A nanobody against an HdeA/HdeB family protein

The target is an HdeA/HdeB family protein from Roseobacteraceae, or possibly one domain of it. The site is a largely helical surface that mixes small, aromatic and polar side chains, and the binder is a nanobody. All structures and changes in binding described here are computed predictions, not measurements.

Target sequence: MRNLTIASCLSLVVLSSPVFADKAEECQLQADIVTRATELRIERNSQKKTLEIMTSGEDEAVAEAYIGAVPAIVDWIYTLKRKELKQEVGPGESYYSSCVAQ

Starting nanobody: DVQLVESGGGLVQAGGSLRLSCAASGFTFGDLGAYWGRQAPGKGREWVSGISYDGSVTAYASSVKGRFTISRDNAKNTLYLQMNNLKPEDTALYYCARLSLRYSGGGPVFKDHWGQGTQVTVSS

In silico complex, binder last:
């Protein structure tokens, strides 16, 4: 078997599929929400304004299935210090890594 | 010993109502936002409703908005979901969850705690 052509491509596609207990996709959708809340806070929106934007149903960073996550994620993001928001590995990427490791 | 225990599920006819409860222990419930998720067989997970730590802000997925009401009683460490006008597509395992975000050396680390869930089955 050639190392790259069969196992790697098929495995990557299957692992990213949302139909099976797709932990990585769930973690990525949640991490996208974390990243969005981080961006809005860095832009100096109030916590209330960020909640309004992200629960509006019009924010494409918030998948419809995960809109219920927004209040808890925003509550957390607004407790962080600004240096934590601006780390080279941002809160969204840290969230993803922690999420998939569970 | 963080625990989340859901109750209140059952079999109900379409149009009916159920009230789910989630009893939290092993942590200070009022410090954290919380949410209700659900998963139907063969479907992806859905976070149908969330609530801020003090209950002042709620959010709902469009599929349940106007029919479901999330609430919390921080003095009793309890989260609730009032489900009205239930539909067959609401059939799922319902679970409560909280996000606990801890610092772990390299940056913030989330730790998601889930209950075992309570089954809701809506017959047509």
């Amino acid at each position: 078997m050639r190392n790259l052509t069969i196992a790697s491509c098929l495995s990557l596609v299957v692992l990213s599929s949302p139909v099976f207990a797709d932990k990585a996709e769930e973690c990525q959708l949640q991490a996208d929400i974390v990243t969005r809340a981080t961006e809005l806070r860095i832009e100096r929106n109030s916590q209330k304004k960020t909640l309004e934007i992200m629960t509006s149903g019009e924010d494409e960073a918030v998948a419809e299935a995960y809109i219920g996550a927004v209040p808890a994620i925003v509550d957390w993001i607004y407790t962080l210090k600004r240096k934590e928001l601006k780390q080279e590995v941002g809160p969204g990427e840290s969230y993803y890594s922690s999420c998939v490791a569970q | 010993d963080v625990q989340l225990v859901e109750s209140g599920g059952g079999l109900v006819q379409a149009g009916g109502s159920l009230r789910l409860s989630c009893a939290a222990s092993g942590f200070t419930f009022g410090d954290l936002g919380a949410y209700w998720g659900r998963q139907a067989p063969g479907k992806g997970r859905e976070w149908v409703s969330g609530i801020s730590y003090d209950g002042s802000v709620t959010a709902y997925a469009s599929s349940v908005k106007g029919r479901f009401t999330i609430s919390r009683d921080n003095a009793k460490n309890t989260l609730y979901l009032q489900m009205n006008n239930l539909k067959p597509e609401d059939t799922a395992l319902y679970y409560c969850a909280r996000l606990s975000l801890r610092y772990s050396g390299g940056g913030p680390v989330f730790k998601d705690h889930w209950g075992q869930g309570t089954q809701v089955t809506v017959s047509s």

Numbering is sequential along each chain and follows no antibody scheme. At the start, the binder's framework meets target Gln30 and the stretch from Glu64 to Ala69. Its CDR2 loop reaches target Leu51, Thr55, Gly68, Pro71 and Asp75, while CDR3 covers Ala72, Ile73, Trp76, Tyr95, Ser98 and Gln102. Each candidate makes one substitution in the template, the best design so far, and is compared with it.

(1) D112H replaces CDR3 Asp112, which grazes target Gln102. The calculations indicate that it is about neutral toward complex formation, so the template stays. His112 rests against target Tyr95 and hydrogen-bonds to it, showing that an added contact need not improve predicted binding.

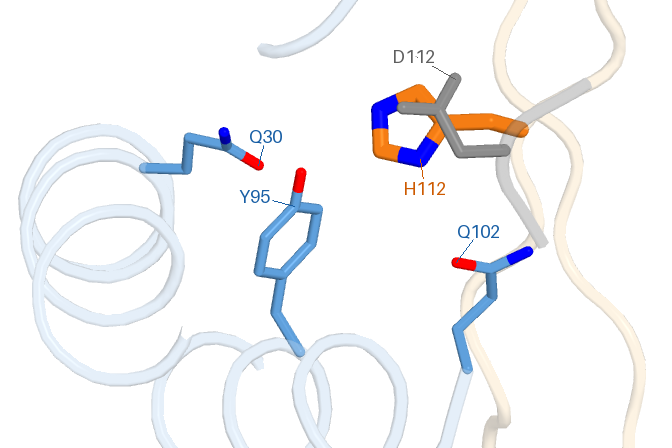
D112H near target Gln30, Tyr95 and Gln102, with the old side chain gray, the new one orange and target residues blue. Dashes in these pictures mark polar contacts in a single prediction; the text follows the consensus of the predictions, so the two can differ.

(2) L99Y changes CDR3 Leu99, which lies against target Ala72 and Ile73. Its predicted effect is to reduce binding greatly, and it is dropped. The candidate has no reliable pose from which to read contacts. Tyrosine may be too large or too polar for this aliphatic patch.

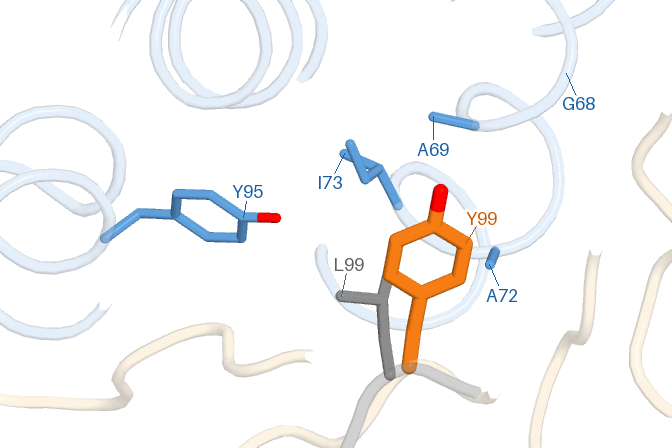
L99Y overlaid on the template's pose, near target Ala69, Ala72, Ile73 and Tyr95.

(3) G106R puts arginine at CDR3 Gly106, which has no consistent target contact. The model gives essentially unaltered binding, and glycine stays. Arginine finds no lasting partner either, although contacts come and go elsewhere. It probably faces solvent in this pose.

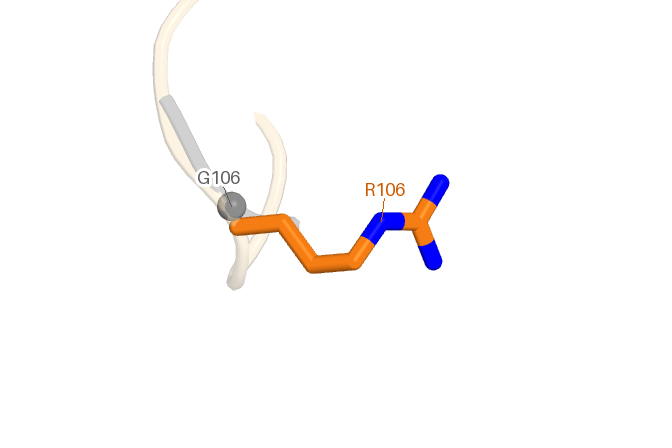
G106R, with no target residue close enough to draw.

(4) A59V enlarges CDR2 Ala59, which sits on target Thr55 and Pro71. The calculations show little effect on complex formation, and it is not kept. Valine retains both partners and adds target Ile67 and Gly68, so there appears to be room here, but little reward for filling it.

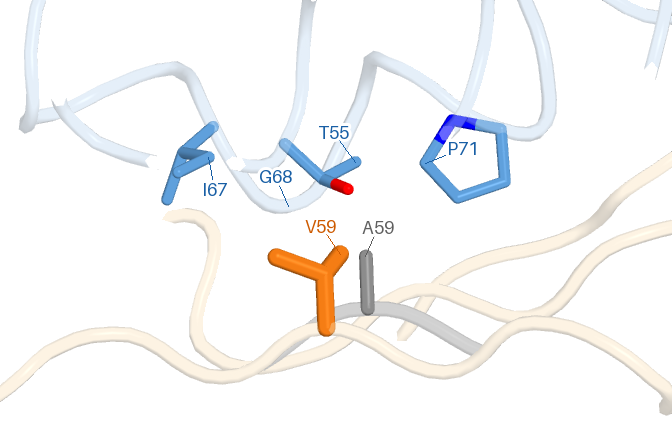
A59V with target Thr55, Ile67, Gly68 and Pro71.

(5) Y53E replaces CDR2 Tyr53, whose backbone hydrogen-bonds to target Asp75. Relative to the template, predicted binding falls sharply, and the candidate is discarded. No dependable pose emerges. Plausibly, glutamate repels the aspartate, and losing the ring may add to the cost.

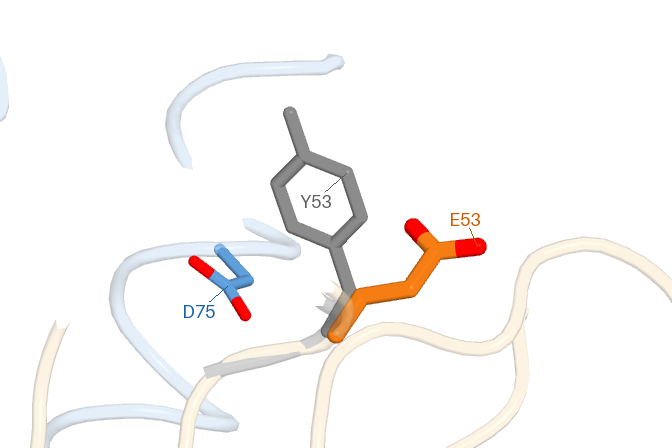
Y53E overlaid on the template's pose, beside target Asp75.

(6) A34T alters CDR1 Ala34, which only brushes target Ala72. Modelled binding is about the same, so alanine remains. Threonine makes equally marginal contact, which may explain the indifference. Elsewhere, binder Tyr53 gains contacts while the framework loses some.

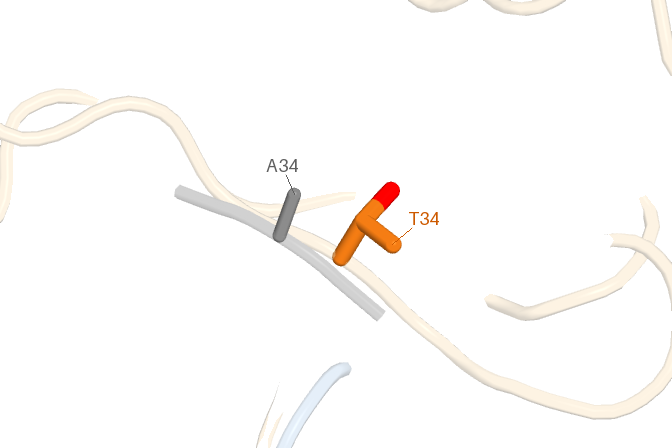
A34T, with no target residue near enough to show.

(7) P108T replaces CDR3 Pro108, in light contact with target Gln87, Ser94 and Ser98. The calculations indicate that it favors complex formation, and this candidate becomes the template. Thr108 settles against target Trp76, Ser94 and Tyr95, and its backbone hydrogen-bonds to Ser98. Binder Tyr103 also gains a hydrogen bond to target Gln87. Removing proline frees a backbone NH and loosens the loop, which probably lets it seat more closely.

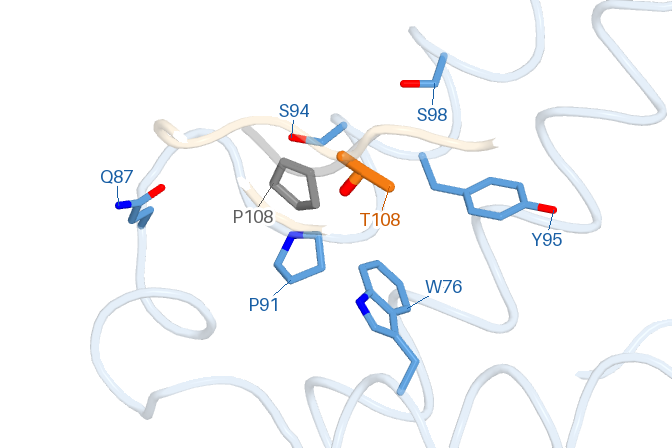
P108T with target Trp76, Gln87, Ser94, Tyr95 and Ser98.

(8) G50A adds a methyl group to CDR2 Gly50, which skims target Gly68 and Pro71. Its predicted effect is to improve binding greatly, and it joins P108T in the template. Ala50 presses on both target residues and the pose shifts. In CDR1, Leu32 gains target Asp75 and Trp76, and Tyr35 gains target Gly68, while framework Trp47 gives up some contacts. The methyl likely fills the hollow beside the target's glycine, though the wider rearrangement may contribute too.

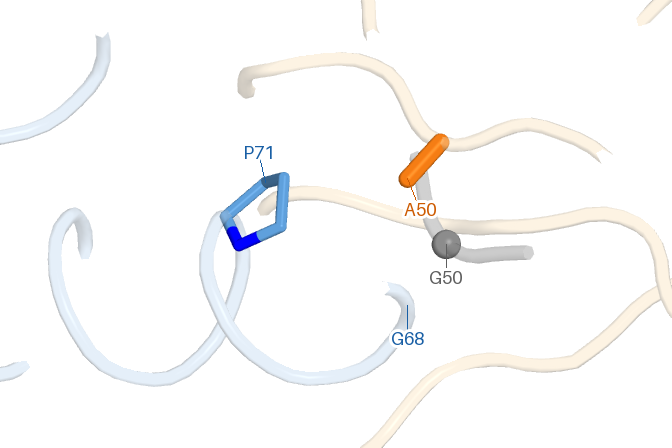
G50A with target Gly68 and Pro71.

(9) Y103I replaces CDR3 Tyr103, which contacts target Trp76, Leu80, Glu84 and Pro91 and hydrogen-bonds to Gln87. The model gives severely impaired binding, so tyrosine stays. The pose moves, and Ile103 holds no stable target contact. Shorter and lacking a hydroxyl, isoleucine presumably cannot span this patch.

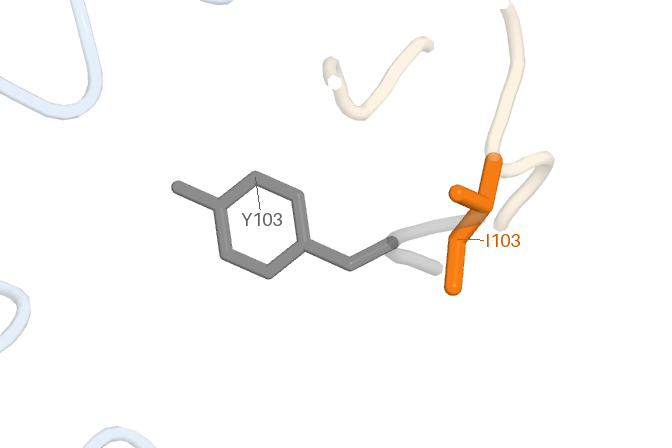
Y103I with the template overlaid on the candidate's pose and no target residue close enough to draw.

(10) L101K changes CDR3 Leu101, which nestles among target Ala72, Ile73, Trp76 and Tyr95 and makes a backbone hydrogen bond to Trp76. By the calculations, it strongly disfavors complex formation, and it is rejected. In a shifted pose, lysine touches only Trp76, and binder Tyr103 loses target Leu80, Glu84 and Pro91. A charge is probably costly to bury in this hydrophobic pocket.

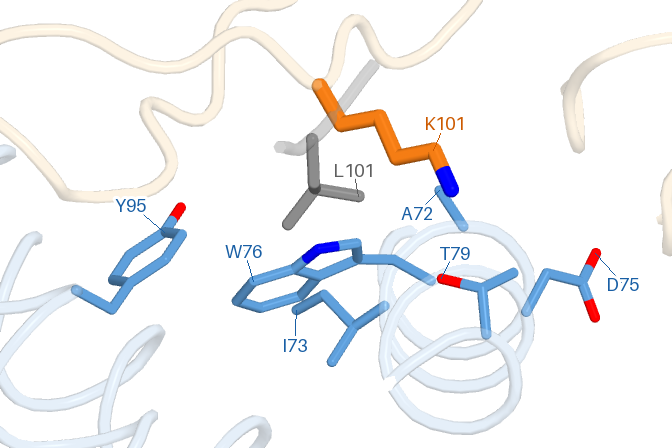
L101K with target Ala72, Ile73, Asp75, Trp76 and Tyr95.

(11) L101Y puts an aromatic ring in place of the same leucine, among the same partners. Predicted binding drops far below the template's, and leucine is retained. The pose again moves, leaving the new side chain only target Trp76. Together with the lysine result, this suggests that the pocket selects for a compact, aliphatic shape.

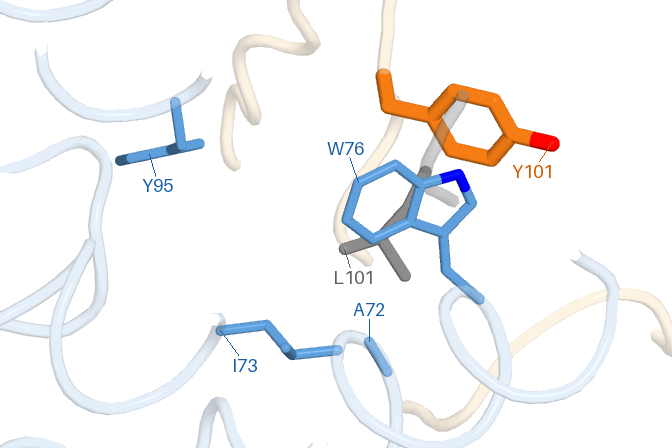
L101Y with target Ala72, Ile73, Trp76 and Tyr95.

(12) T108Q lengthens CDR3 Thr108, which now lies against target Trp76, Ser94 and Tyr95. Its backbone hydrogen-bonds to target Ser94 and Ser98, and its hydroxyl to Ser94. The model reports impaired binding, so threonine stays. Glutamine keeps only Trp76 as the pose shifts, and binder Leu101 loses target Ala72 and Ile73. Threonine seems to support close hydrogen bonding that neither rigid proline nor longer glutamine reproduces.

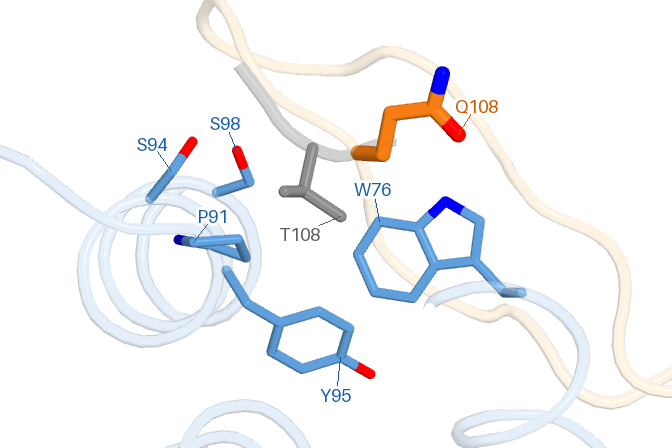
T108Q with target Trp76, Pro91, Ser94, Tyr95 and Ser98.

(13) G106I replaces CDR3 Gly106, which in this template grazes target Ser94. The calculations indicate that it disfavors complex formation, and it is dropped. Ile106 gains a backbone hydrogen bond to Ser94 and contact with target Ser97, but the pose changes and binder Leu101 leaves target Ala72 and Ile73. Since arginine is tolerated in the starting design, the cost may come from isoleucine's branching or from the loop's newer seating.

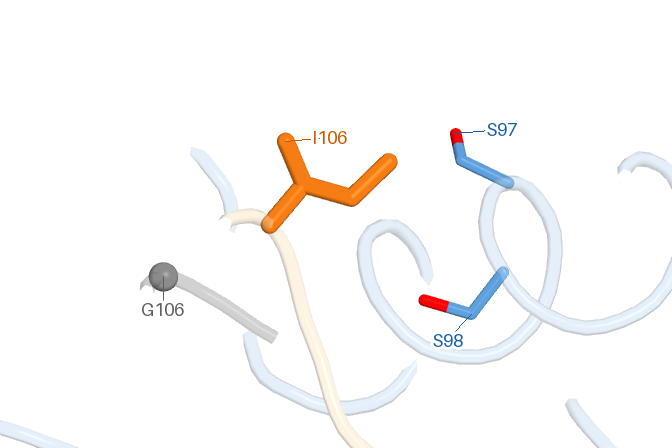
G106I with target Ser97 and Ser98.

(14) G33M adds a side chain to CDR1 Gly33, whose backbone hydrogen-bonds to target Asp75. The expected effect is a large reduction in binding, and glycine is kept. The candidate cannot be placed with confidence. A backbone this close to the target may leave no room for methionine.

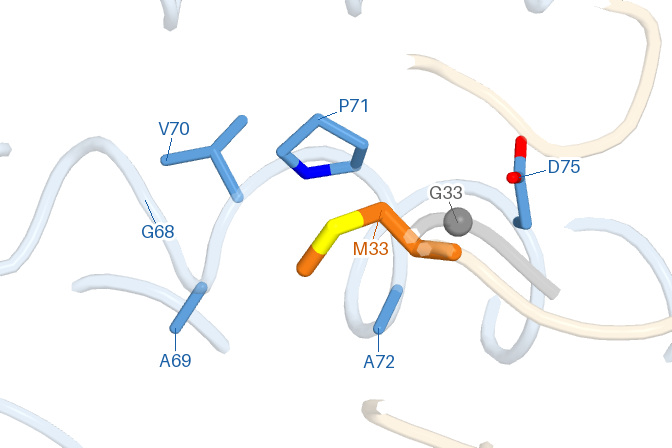
G33M overlaid on the template's pose, near target Gly68, Pro71, Ala72 and Asp75.

(15) Y53W enlarges CDR2 Tyr53, which now rests on target Asp75 as well as hydrogen-bonding to it through the backbone. Modelled binding is impaired, and the template stands. Tryptophan keeps both interactions, so local contacts do not explain the result. The cause may be indirect, as binder Tyr35, Leu99 and Leu101 each lose contact, although other contacts form.

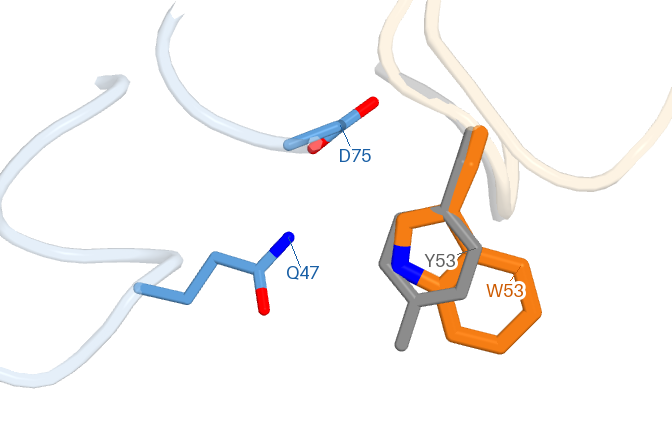
Y53W with target Gln47 and Asp75.

(16) I51V trims CDR2 Ile51, which scarcely reaches target Pro71. The calculations find it about neutral toward complex formation, and it is not adopted. Valine's contact is just as faint, suggesting that the missing methyl matters little to the interface.

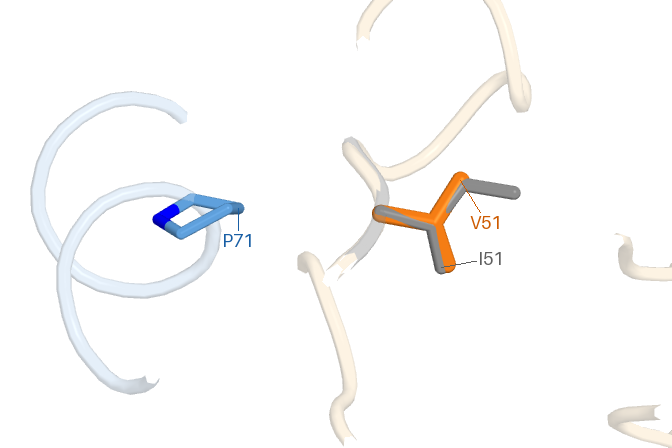
I51V with target Pro71.

The best design carries P108T and G50A. It is predicted to bind far better than the starting nanobody, with a confidently modelled interface.

Final nanobody: DVQLVESGGGLVQAGGSLRLSCAASGFTFGDLGAYWGRQAPGKGREWVSAISYDGSVTAYASSVKGRFTISRDNAKNTLYLQMNNLKPEDTALYYCARLSLRYSGGGTVFKDHWGQGTQVTVSS

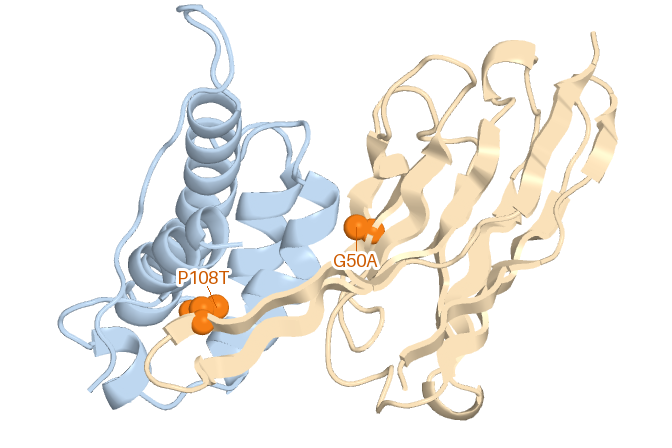
The final complex, with the target pale blue, the binder pale orange and the G50A and P108T side chains as orange spheres.

The predictions favor a binder whose CDR3 fits closely around target Trp76 and Tyr95. That calls for aliphatic leucine at binder positions 99 and 101, tyrosine's ring and hydroxyl at 103, and a short, hydrogen-bonding threonine at 108. Binder Phe110 extends the interface to target Gln102, though no candidate tests it. Along the target helix from Gly68 to Asp75, the preferred binder residues are a small alanine at 50, glycine at 33 and tyrosine at 53, the latter two offering their backbones to the aspartate.

The same predictions argue against tyrosine at binder position 99 or 101, a positive charge at 101, an acid or a larger ring at 53, a short aliphatic residue at 103, isoleucine at 106, and long side chains at 33 or 108. Extra contacts at 59 and 112 bring no clear computed gain, so keeping the central side chains seated appears to matter more than adding contacts around them.